# Tuning a nanobody against a Streptomyces peptidoglycan binding-like domain

The starting design is a 125-residue nanobody (VHH) directed at a peptidoglycan binding-like domain-containing protein from Streptomyces. All structures and binding effects here are computed, not measured.

Target sequence: MTSPASKAPEADRTADEGAETLDETPRPEPAPVLSKGMSGAEVLEMQRRLNQIGRSLKVEEDGQYNGNEVRAISRYQNMFGVEGDPQGVYGPATRSSLESRTQV

Starting design: QVQLQESGGGLVQPGGSLRLSCAASGLTFSKTVMGWFRQAPGKEREFVAMISVSGGFADYADSVKGRFTISRDNGKNTVYLQMDSLKPEDTAVYYCAADPLFAGGTLGSGHIGSWGQGTQVTVSS

Folding the sequences together gives this model.
Amino acid sequence: MTSPASKAPEADRTADEGAETLDETPRPEPAPVLSKGMSGAEVLEMQRRLNQIGRSLKVEEDGQYNGNEVRAISRYQNMFGVEGDPQGVYGPATRSSLESRTQV
Amino acid sequence: QVQLQESGGGLVQPGGSLRLSCAASGLTFSKTVMGWFRQAPGKEREFVAMISVSGGFADYADSVKGRFTISRDNGKNTVYLQMDSLKPEDTAVYYCAADPLFAGGTLGSGHIGSWGQGTQVTVSS
């Protein structure tokens, strides 16, 4: 009964010293949902990723989410069968899909 | 592992038609973007067409728009290329590709998941 199936993680005992907490990265913030009317660095990154796919998904890299981005994101979602985000909205499912195929 | 088998190539006169097929296995076909590329002797492999996972949206190279039609049958794990109004410049080996998009913005280059062996299309000149 004193031999539980759980193994005592050897590494977490040294974490008690606080030294391993020094290496702890901040909890990641949820990535923002991007949609028409928004602007900024996250929109610019989305545009650059769309342009890596290219063809009918190309947009201007101006950091502005307007009708062109709505159209391009909607086409991306239809092309790859992305579910879980509104049409033309760069939500978590669309971001995950696009980021899996592209690099910054 | 992914296997792609092209068929339907051959010799045809200018103005003629051919239909290419590509049978796919080793992938979840209904969730995979499919495409066609071609390579003429002495030229780089170039994009021809690609089709959405549902088959409801297709994109084409400008040189084939209006003459070629890509389609898919997810029940048969098969993608097709109907080629009409063929021209001598369409002469090439045609390749099927699974998930042809990749980082860097170039279709069909080094990050393509899989290619078939190709099927020869020759339009007599």
């Amino acid at each position: 009964m004193t031999s539980p199936a759980s193994k005592a993680p050897e590494a977490d005992r040294t974490a008690d010293e606080g030294a391993e907490t020094l290496d702890e990265t901040p909890r990641p913030e949820p990535a923002p949902v991007l949609s028409k009317g928004m602007s900024g660095a996250e929109v610019l990154e989305m545009q650059r990723r769309l342009n890596q796919i290219g063809r009918s998904l190309k947009v201007e890299e101006d950091g502005q989410y307007n009708g062109n981005e709505v159209r391009a994101i909607s086409r991306y979602q239809n092309m790859f069968g992305v579910e879980g985000d509104p049409q033309g909205v760069y939500g978590p499912a669309t971001r995950s899909s696009l980021e899996s195929r592209t690099q910054v | 592992q992914v296997q792609l088998q092209e068929s339907g190539g051959g010799l045809v006169q200018p103005g003629g038609s051919l239909r290419l097929s590509c049978a796919a296995s080793g992938l979840t076909f209904s969730k995979t973007v499919m495409g066609w590329f071609r390579q003429a002797p002495g030229k780089e492999r170039e994009f021809v067409a690609m089709i959405s996972v549902s088959g409801g949206f297709a994109d084409y190279a400008d040189s084939v728009k209006g003459r070629f039609t890509i389609s898919r049958d997810n029940g048969k794990n098969t993608v097709y290329l109907q080629m009409d109004s063929l021209k001598p410049e369409d002469t090439a080996v045609y390749y099927c590709a699974a998930d042809p998009l990749f980082a860097g913005g170039t279709l069909g280059s080094g990050h393509i998941g899989s290619w078939g062996q190709g099927t020869q299309v020759t339009v007599s000149s």

Residues are numbered sequentially along each chain, not by an antibody scheme. The binder's Val33, Met50, Ser52, Val53 and Phe57 gather around target Met79, while its Val33, Val53 and Leu101 meet target Phe80. Binder Asp59 and Asp99 form salt bridges with target Arg55 and Arg101, respectively.

Each candidate carries substitutions in the binder and is compared with its parent, the best design so far.

## 1. Phe57Leu + Phe102Lys

Phe57 in CDR2 rests on target Met79, and Phe102 in CDR3 grazes target Gln52 and Arg101. Would Phe57Leu + Phe102Lys be a gain or a loss for binding?

Result: A predicted gain, and this candidate becomes the parent. Leu57 lies against target Arg75, Asn78 and Met79, while Lys102 makes little contact. The binder's Ala58 backbone gains a hydrogen bond to target Arg75, and its Asp59 loses the salt bridge to target Arg55. Leucine may fit this helix better, though the pair does not show which substitution helps.

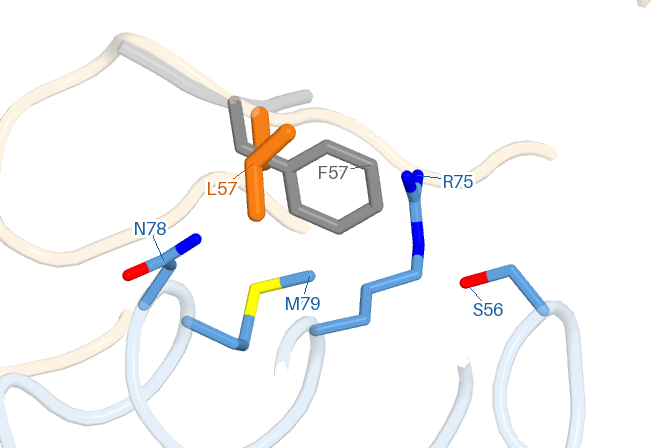
Phe57Leu beside target Ser56, Arg75, Asn78 and Met79, with the old side chain gray, the new one orange and target residues blue. Here and below, any dashes link polar atoms that lie close in one sampled model; some don't hold up in repeat predictions, and the text doesn't count them.

## 2. His111Ile

His111 in CDR3 has no steady contact with the target. Is His111Ile likely to gain or lose affinity?

Result: Likely neither; predicted affinity holds and the parent stays. Ile111 does not engage the target either, which may explain the tolerance, although binder Asp59 and Leu101 lose their packing with target Arg55 and Arg101, respectively.

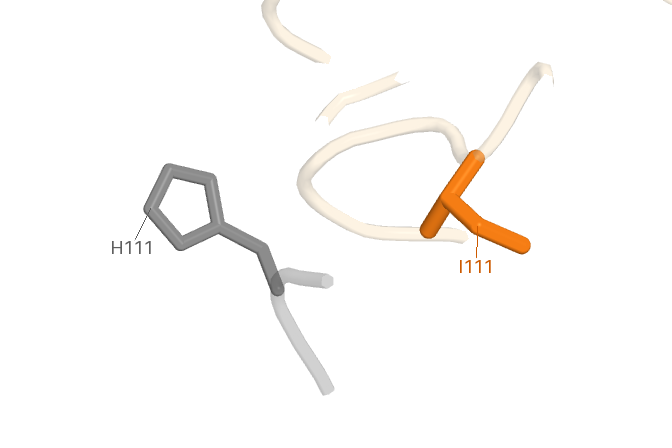
His111Ile, with the parent laid onto the candidate's pose and no target residue close enough to draw.

## 3. Val33Tyr + Ile51Leu

Val33 in CDR1 sits against target Met79 and Phe80, and Ile51 in CDR2 just brushes that methionine. Would passing over Val33Tyr + Ile51Leu mean missing a better binder?

Result: No; predicted binding declines sharply, and no reliable bound arrangement emerges. Tyrosine may be too large for the valine's space, but the substitutions are not tested separately.

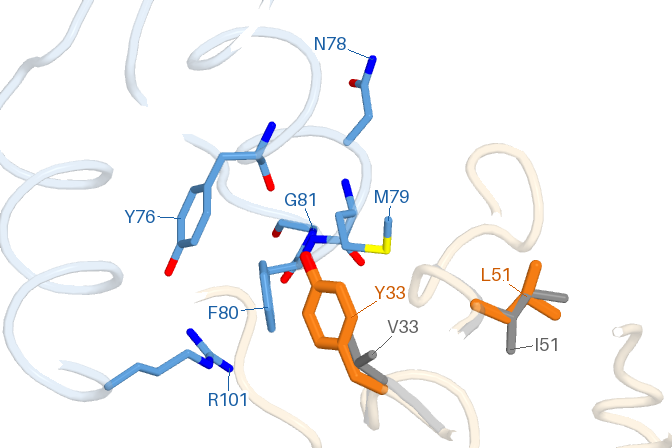
Val33Tyr + Ile51Leu laid onto the parent's pose, near target Tyr76, Met79, Phe80 and Arg101.

## 4. Asp59Glu

Asp59 in CDR2 lies against target Arg55 and Ser56, hydrogen bonding to the serine's backbone and side chain. Would Asp59Glu compromise the binder's hold?

Result: Unlikely; the modelled hold is about the same, and the parent stays. Glu59 hydrogen bonds to target Ser56, forms a salt bridge with Arg75 and touches Met79. Binder Ala103 gains a backbone hydrogen bond to target Arg101, while binder Ala58 loses its bond to target Arg75. The longer acid seems to trade contacts evenly.

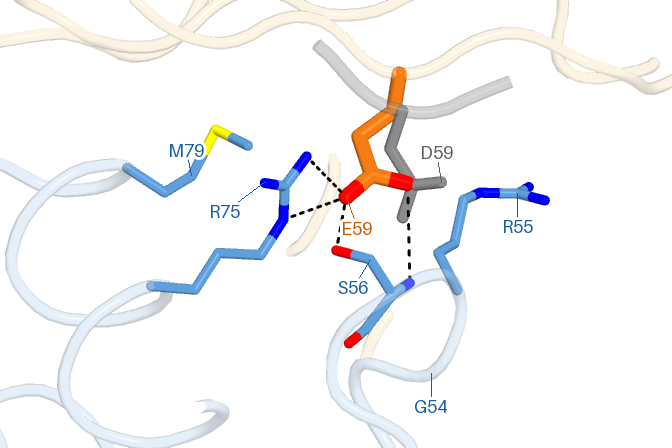
Asp59Glu with target Gly54, Arg55, Ser56, Arg75 and Met79.

## 5. Asp59Ile

The parent's Asp59 offers its carboxylate to target Ser56, next to Arg55. Which word fits binding after Asp59Ile: stronger or weaker?

Result: Much weaker in the prediction, with no dependable placement on the target. Isoleucine has neither charge nor side-chain hydrogen bonding, so it probably cannot satisfy this polar patch as both acids do.

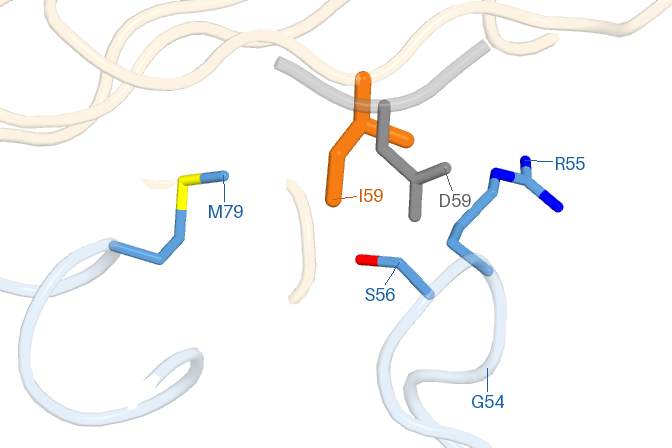
Asp59Ile with target Gly54, Arg55, Ser56 and Met79.

## 6. Lys102Thr

Lys102 in CDR3 only skims target Gln52 and Ile53. After Lys102Thr, does the nanobody bind more or less avidly?

Result: More avidly, the prediction suggests, and this becomes the parent. Thr102 hydrogen bonds to the backbone of target Gln52 and Ile53, and binder Asp59 gains a salt bridge with target Arg75. A short hydroxyl side chain may meet that backbone more readily than a long, flexible lysine.

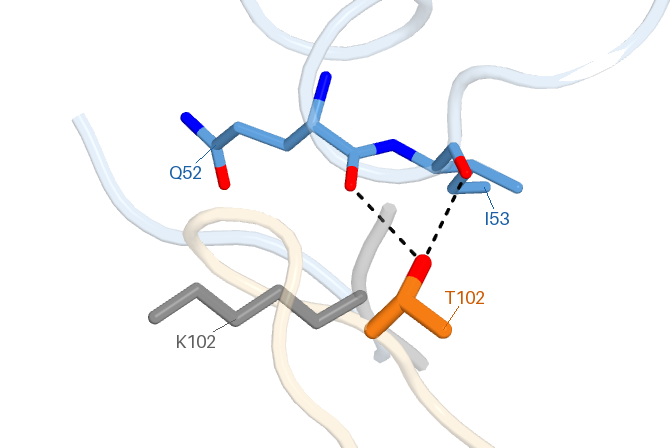
Lys102Thr with target Gln52 and Ile53.

## 7. Gly104Ser + His111Glu

In CDR3, Gly104 now lightly touches target Gln52, and His111 grazes target Arg101. Would Gly104Ser + His111Glu be a gain or a loss?

Result: Neither, as computed, so the parent stays. Ser104 brushes target Arg55, and Glu111 finds no steady partner. Binder Thr102 loses its hydrogen bonds to the target backbone, and the contacts do not explain why this costs so little.

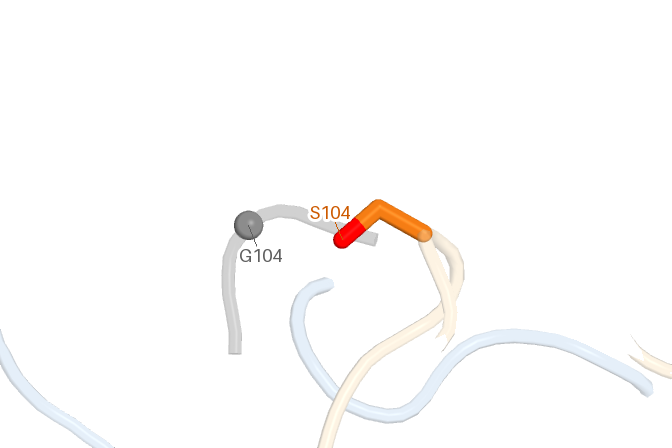
Gly104Ser, with the parent laid onto the candidate's pose and no target residue close enough to draw.

## 8. Ala103Arg

Ala103 in CDR3 makes glancing contact with target Gln52. Is Ala103Arg likely to gain or lose affinity?

Result: It is predicted to lose affinity. Arg103 only skims target Arg101 and Gln103, and binder Thr102 loses its hydrogen bonds to the target. Candidate 7 tolerates that same loss, so added bulk or positive charge near target Arg101 may matter more.

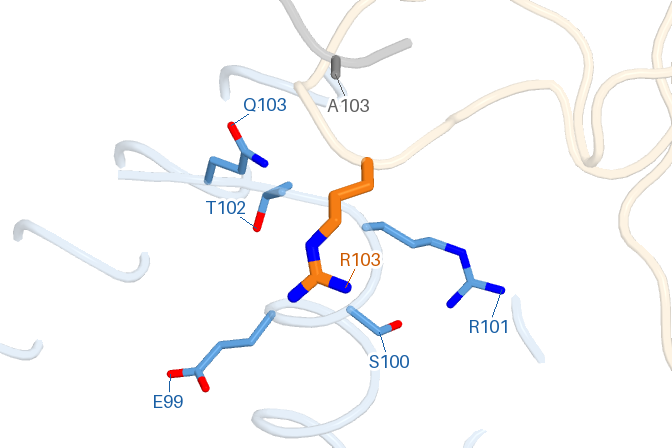
Ala103Arg near target Glu99, Arg101 and Gln103, with the parent laid onto the candidate's pose.

## 9. Ser52Trp

Ser52 in CDR2 nestles against target Met79. Would leaving out Ser52Trp mean missing a better binder?

Result: No; computed binding falls steeply, and the complex has no trustworthy arrangement. The large indole probably cannot fit where serine meets the methionine.

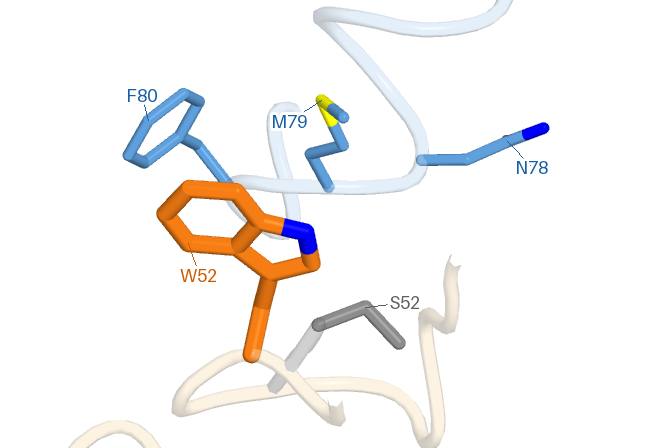
Ser52Trp with target Asn78, Met79 and Phe80.

## 10. Ser52Leu + Leu57Tyr

Binder Ser52 and Leu57 both touch target Met79, and the leucine also reaches target Arg75 and Asn78. Would Ser52Leu + Leu57Tyr compromise the hold?

Result: Yes, severely in the prediction, which cannot place the binder with confidence. Both substitutions add bulk around the same methionine, and either could crowd it.

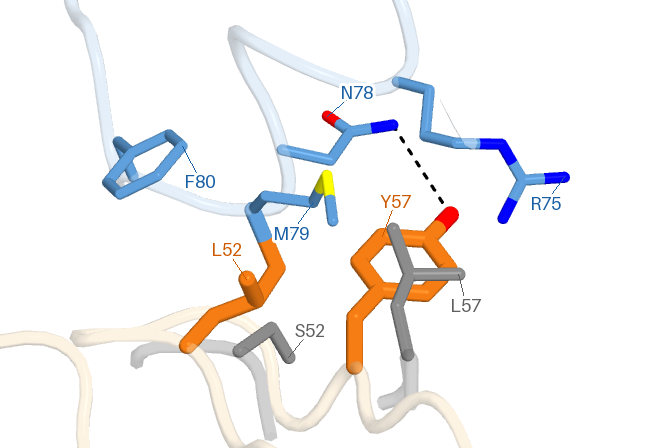
Ser52Leu + Leu57Tyr with target Arg75, Asn78, Met79 and Phe80.

## 11. Val33Asn + Leu101Gln

Binder Val33 contacts target Met79 and Phe80, while Leu101 in CDR3 leans on target Arg101. Is binding stronger or weaker with Val33Asn + Leu101Gln?

Result: Far weaker, as modelled, with no reliable pose. Polar asparagine may be a poor partner for the hydrophobic patch, though the glutamine could also contribute.

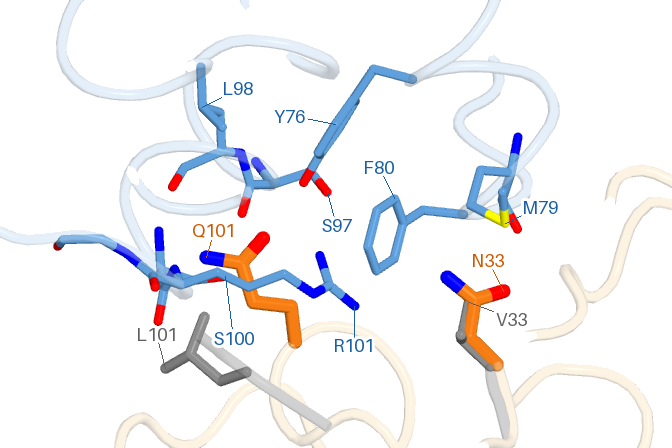
Val33Asn + Leu101Gln laid onto the parent's pose, near target Met79, Phe80, Leu98 and Arg101.

## 12. Asp59Tyr + Thr102Asp

Binder Asp59 engages target Arg55, Ser56 and Arg75, and binder Thr102 bonds to the backbone of target Gln52 and Ile53. After Asp59Tyr + Thr102Asp, is binding more or less avid?

Result: Much less avid, by prediction, and the binder's position is uncertain. Tyrosine removes a charge partner for target Arg75, while aspartate lacks threonine's hydrogen bond donor. Either change could be responsible.

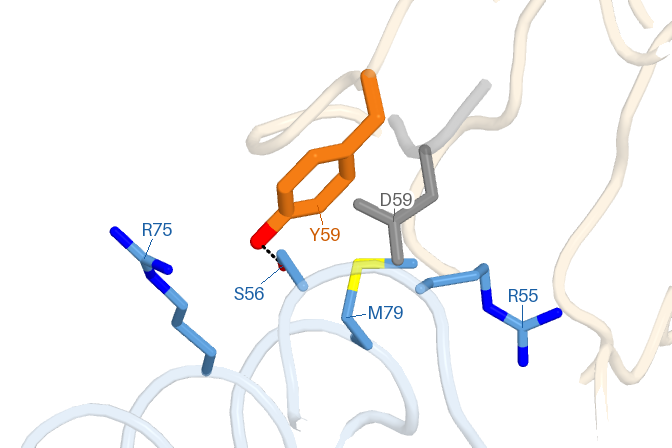
Asp59Tyr with target Arg55, Ser56, Arg75 and Met79.

## 13. Leu57Val

Binder Leu57 spans target Arg75, Asn78 and Met79. Would Leu57Val be a gain or a loss?

Result: A large predicted loss. Val57 hardly reaches those residues, and the binder shifts. Its Asp59 salt bridge and Thr102 hydrogen bonds disappear, though its Leu101 gains contact with target Ile53. Valine seems too short to fill the site.

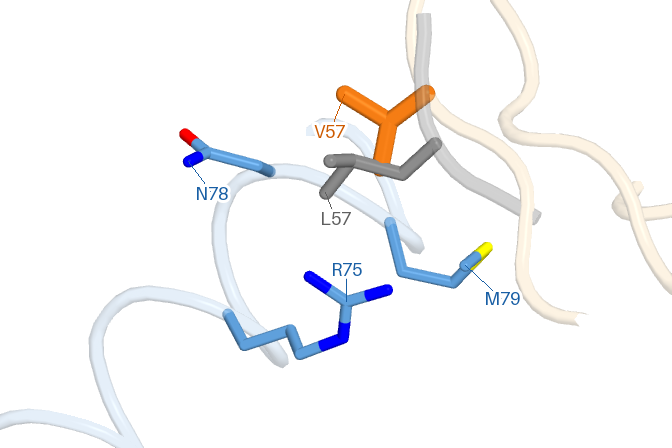
Leu57Val with target Arg75, Asn78 and Met79.

## 14. Val33Leu + Asp99Tyr

Binder Val33 meets target Met79 and Phe80, and Asp99 in CDR3 forms a salt bridge with target Arg101. Is Val33Leu + Asp99Tyr likely to gain or lose affinity?

Result: It is expected to lose a great deal, and no convincing complex forms in the model. Tyrosine cannot keep the salt bridge and leucine may crowd the hydrophobic patch, but their effects cannot be separated.

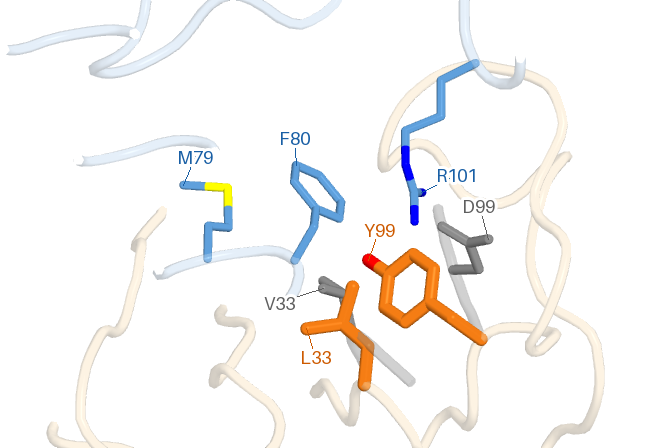
Val33Leu + Asp99Tyr with target Met79, Phe80 and Arg101.

## 15. Ala58Tyr

Ala58 in CDR2 hydrogen bonds through its backbone to target Arg75. Would skipping Ala58Tyr mean missing a better binder?

Result: No; predicted binding declines. Tyr58 keeps the same backbone bond, so the contacts do not explain the loss.

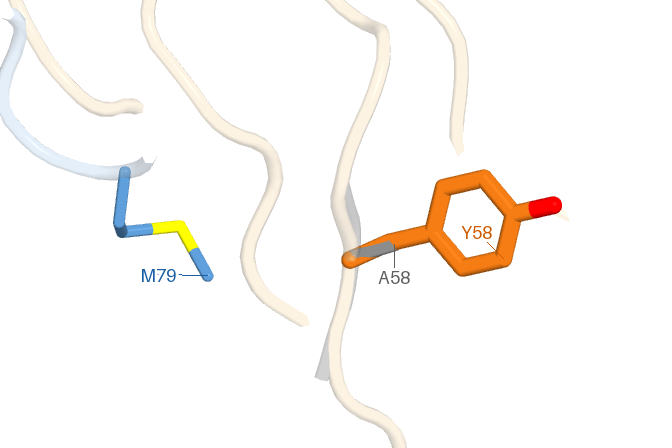
Ala58Tyr with target Met79.

## 16. Leu57Gln

Binder Leu57 presents a nonpolar surface to target Arg75, Asn78 and Met79. Would Leu57Gln compromise the hold?

Result: Yes, the modelled hold loosens. Gln57 trades that packing for a hydrogen bond to the backbone of target Arg75. Binder Leu101 and Leu107 gain contacts, but binder Ala58 and Asp59 lose their links to that arginine, and binder Thr102 its bond to target Ile53. A well-fitted nonpolar side chain appears more valuable here than the new bond.

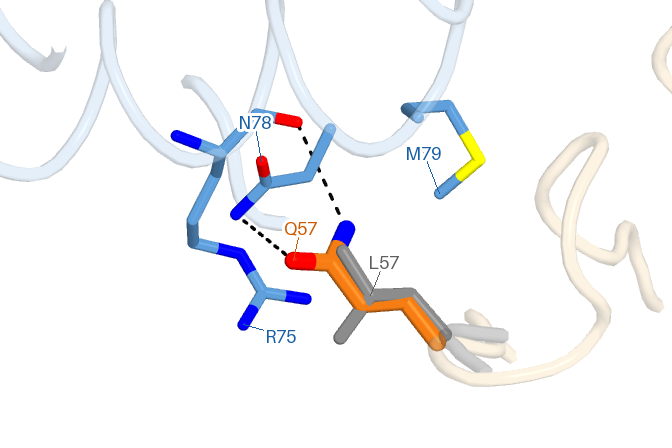
Leu57Gln with target Arg75, Asn78 and Met79.

## 17. Leu101Gly

Leu101 in CDR3 rests against target Arg101. After Leu101Gly, does the nanobody bind more or less avidly?

Result: More avidly, as computed, and this becomes the parent. Gly101 has no steady target contact, and binder Thr102 loses its bond to target Ile53, so the contacts do not explain the gain. Glycine might let the loop settle with less strain.

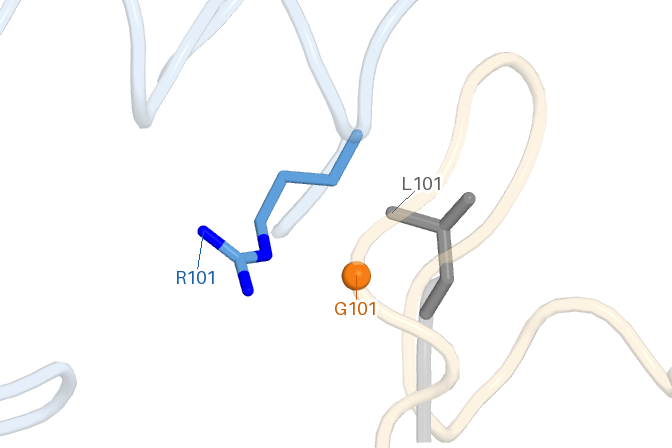
Leu101Gly near target Arg101, with the earlier binder laid onto the candidate's pose.

## 18. Leu57Phe

In the new parent, Leu57 still lies against target Arg75, Asn78 and Met79. Is binding stronger or weaker with Leu57Phe, which restores the starting residue?

Result: Far weaker, in the prediction. Phe57 touches target Arg75 and Met79 but misses Asn78. The binder shifts, and its Ala58 and Asp59 lose their bonds to the arginine. The ring probably fits this helix poorly, which supports a role for leucine in candidate 1.

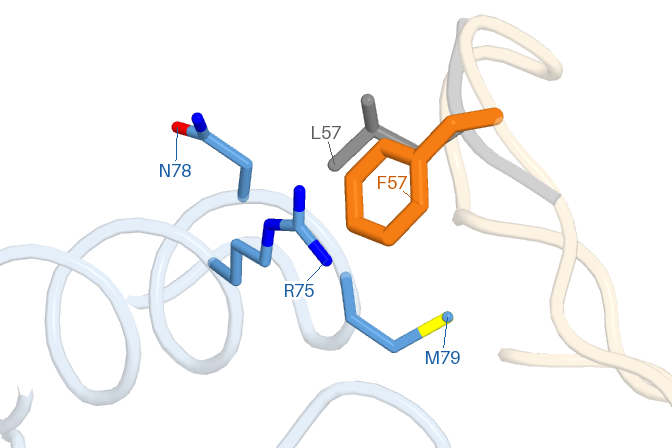
Leu57Phe with target Arg75, Asn78 and Met79.

## The final design

The best design is candidate 17, which differs from the start by Phe57Leu + Leu101Gly + Phe102Thr. It is predicted to bind far better than the starting design, with moderate confidence in the modelled interface.

Final sequence: QVQLQESGGGLVQPGGSLRLSCAASGLTFSKTVMGWFRQAPGKEREFVAMISVSGGLADYADSVKGRFTISRDNGKNTVYLQMDSLKPEDTAVYYCAADPGTAGGTLGSGHIGSWGQGTQVTVSS

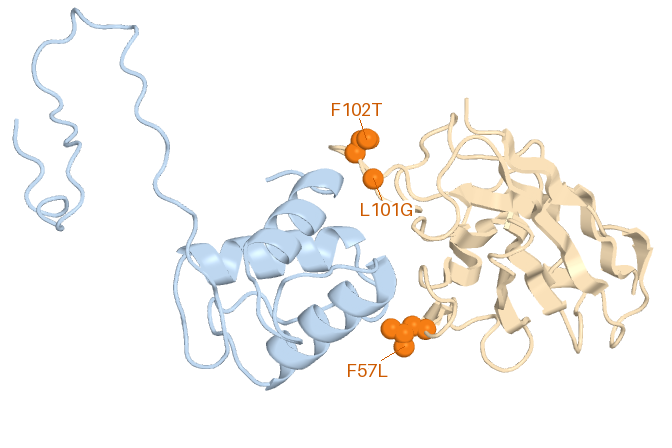
The whole final complex, with the target pale blue, the binder pale orange and side chains that differ from the start as orange spheres.

## What this target wants from a binder

The predictions favor a close fit around target Met79 and Phe80, built from binder Val33, Met50, Ser52, Val53 and Leu57, with a backbone hydrogen bond from binder Val53 to the methionine. At binder position 57 they prefer leucine to shorter valine, aromatic phenylalanine and polar glutamine. They also favor keeping the binder's Ser52 and Ala58 small. Its Val33 looks worth keeping, though it is only ever changed alongside another residue.

Around that patch, the predictions favor acids facing the target's arginines. Binder position 59 accepts aspartate or glutamate to engage target Ser56 and Arg75. Binder Asp99 pairs with target Arg101, though its contribution is not isolated. Elsewhere in CDR3, glycine at 101 and threonine at 102 are favored, even though neither is among the final design's main contacts.

The changes to avoid, as predicted, are added bulk around target Met79, loss of the acid at binder position 59, and arginine at binder position 103.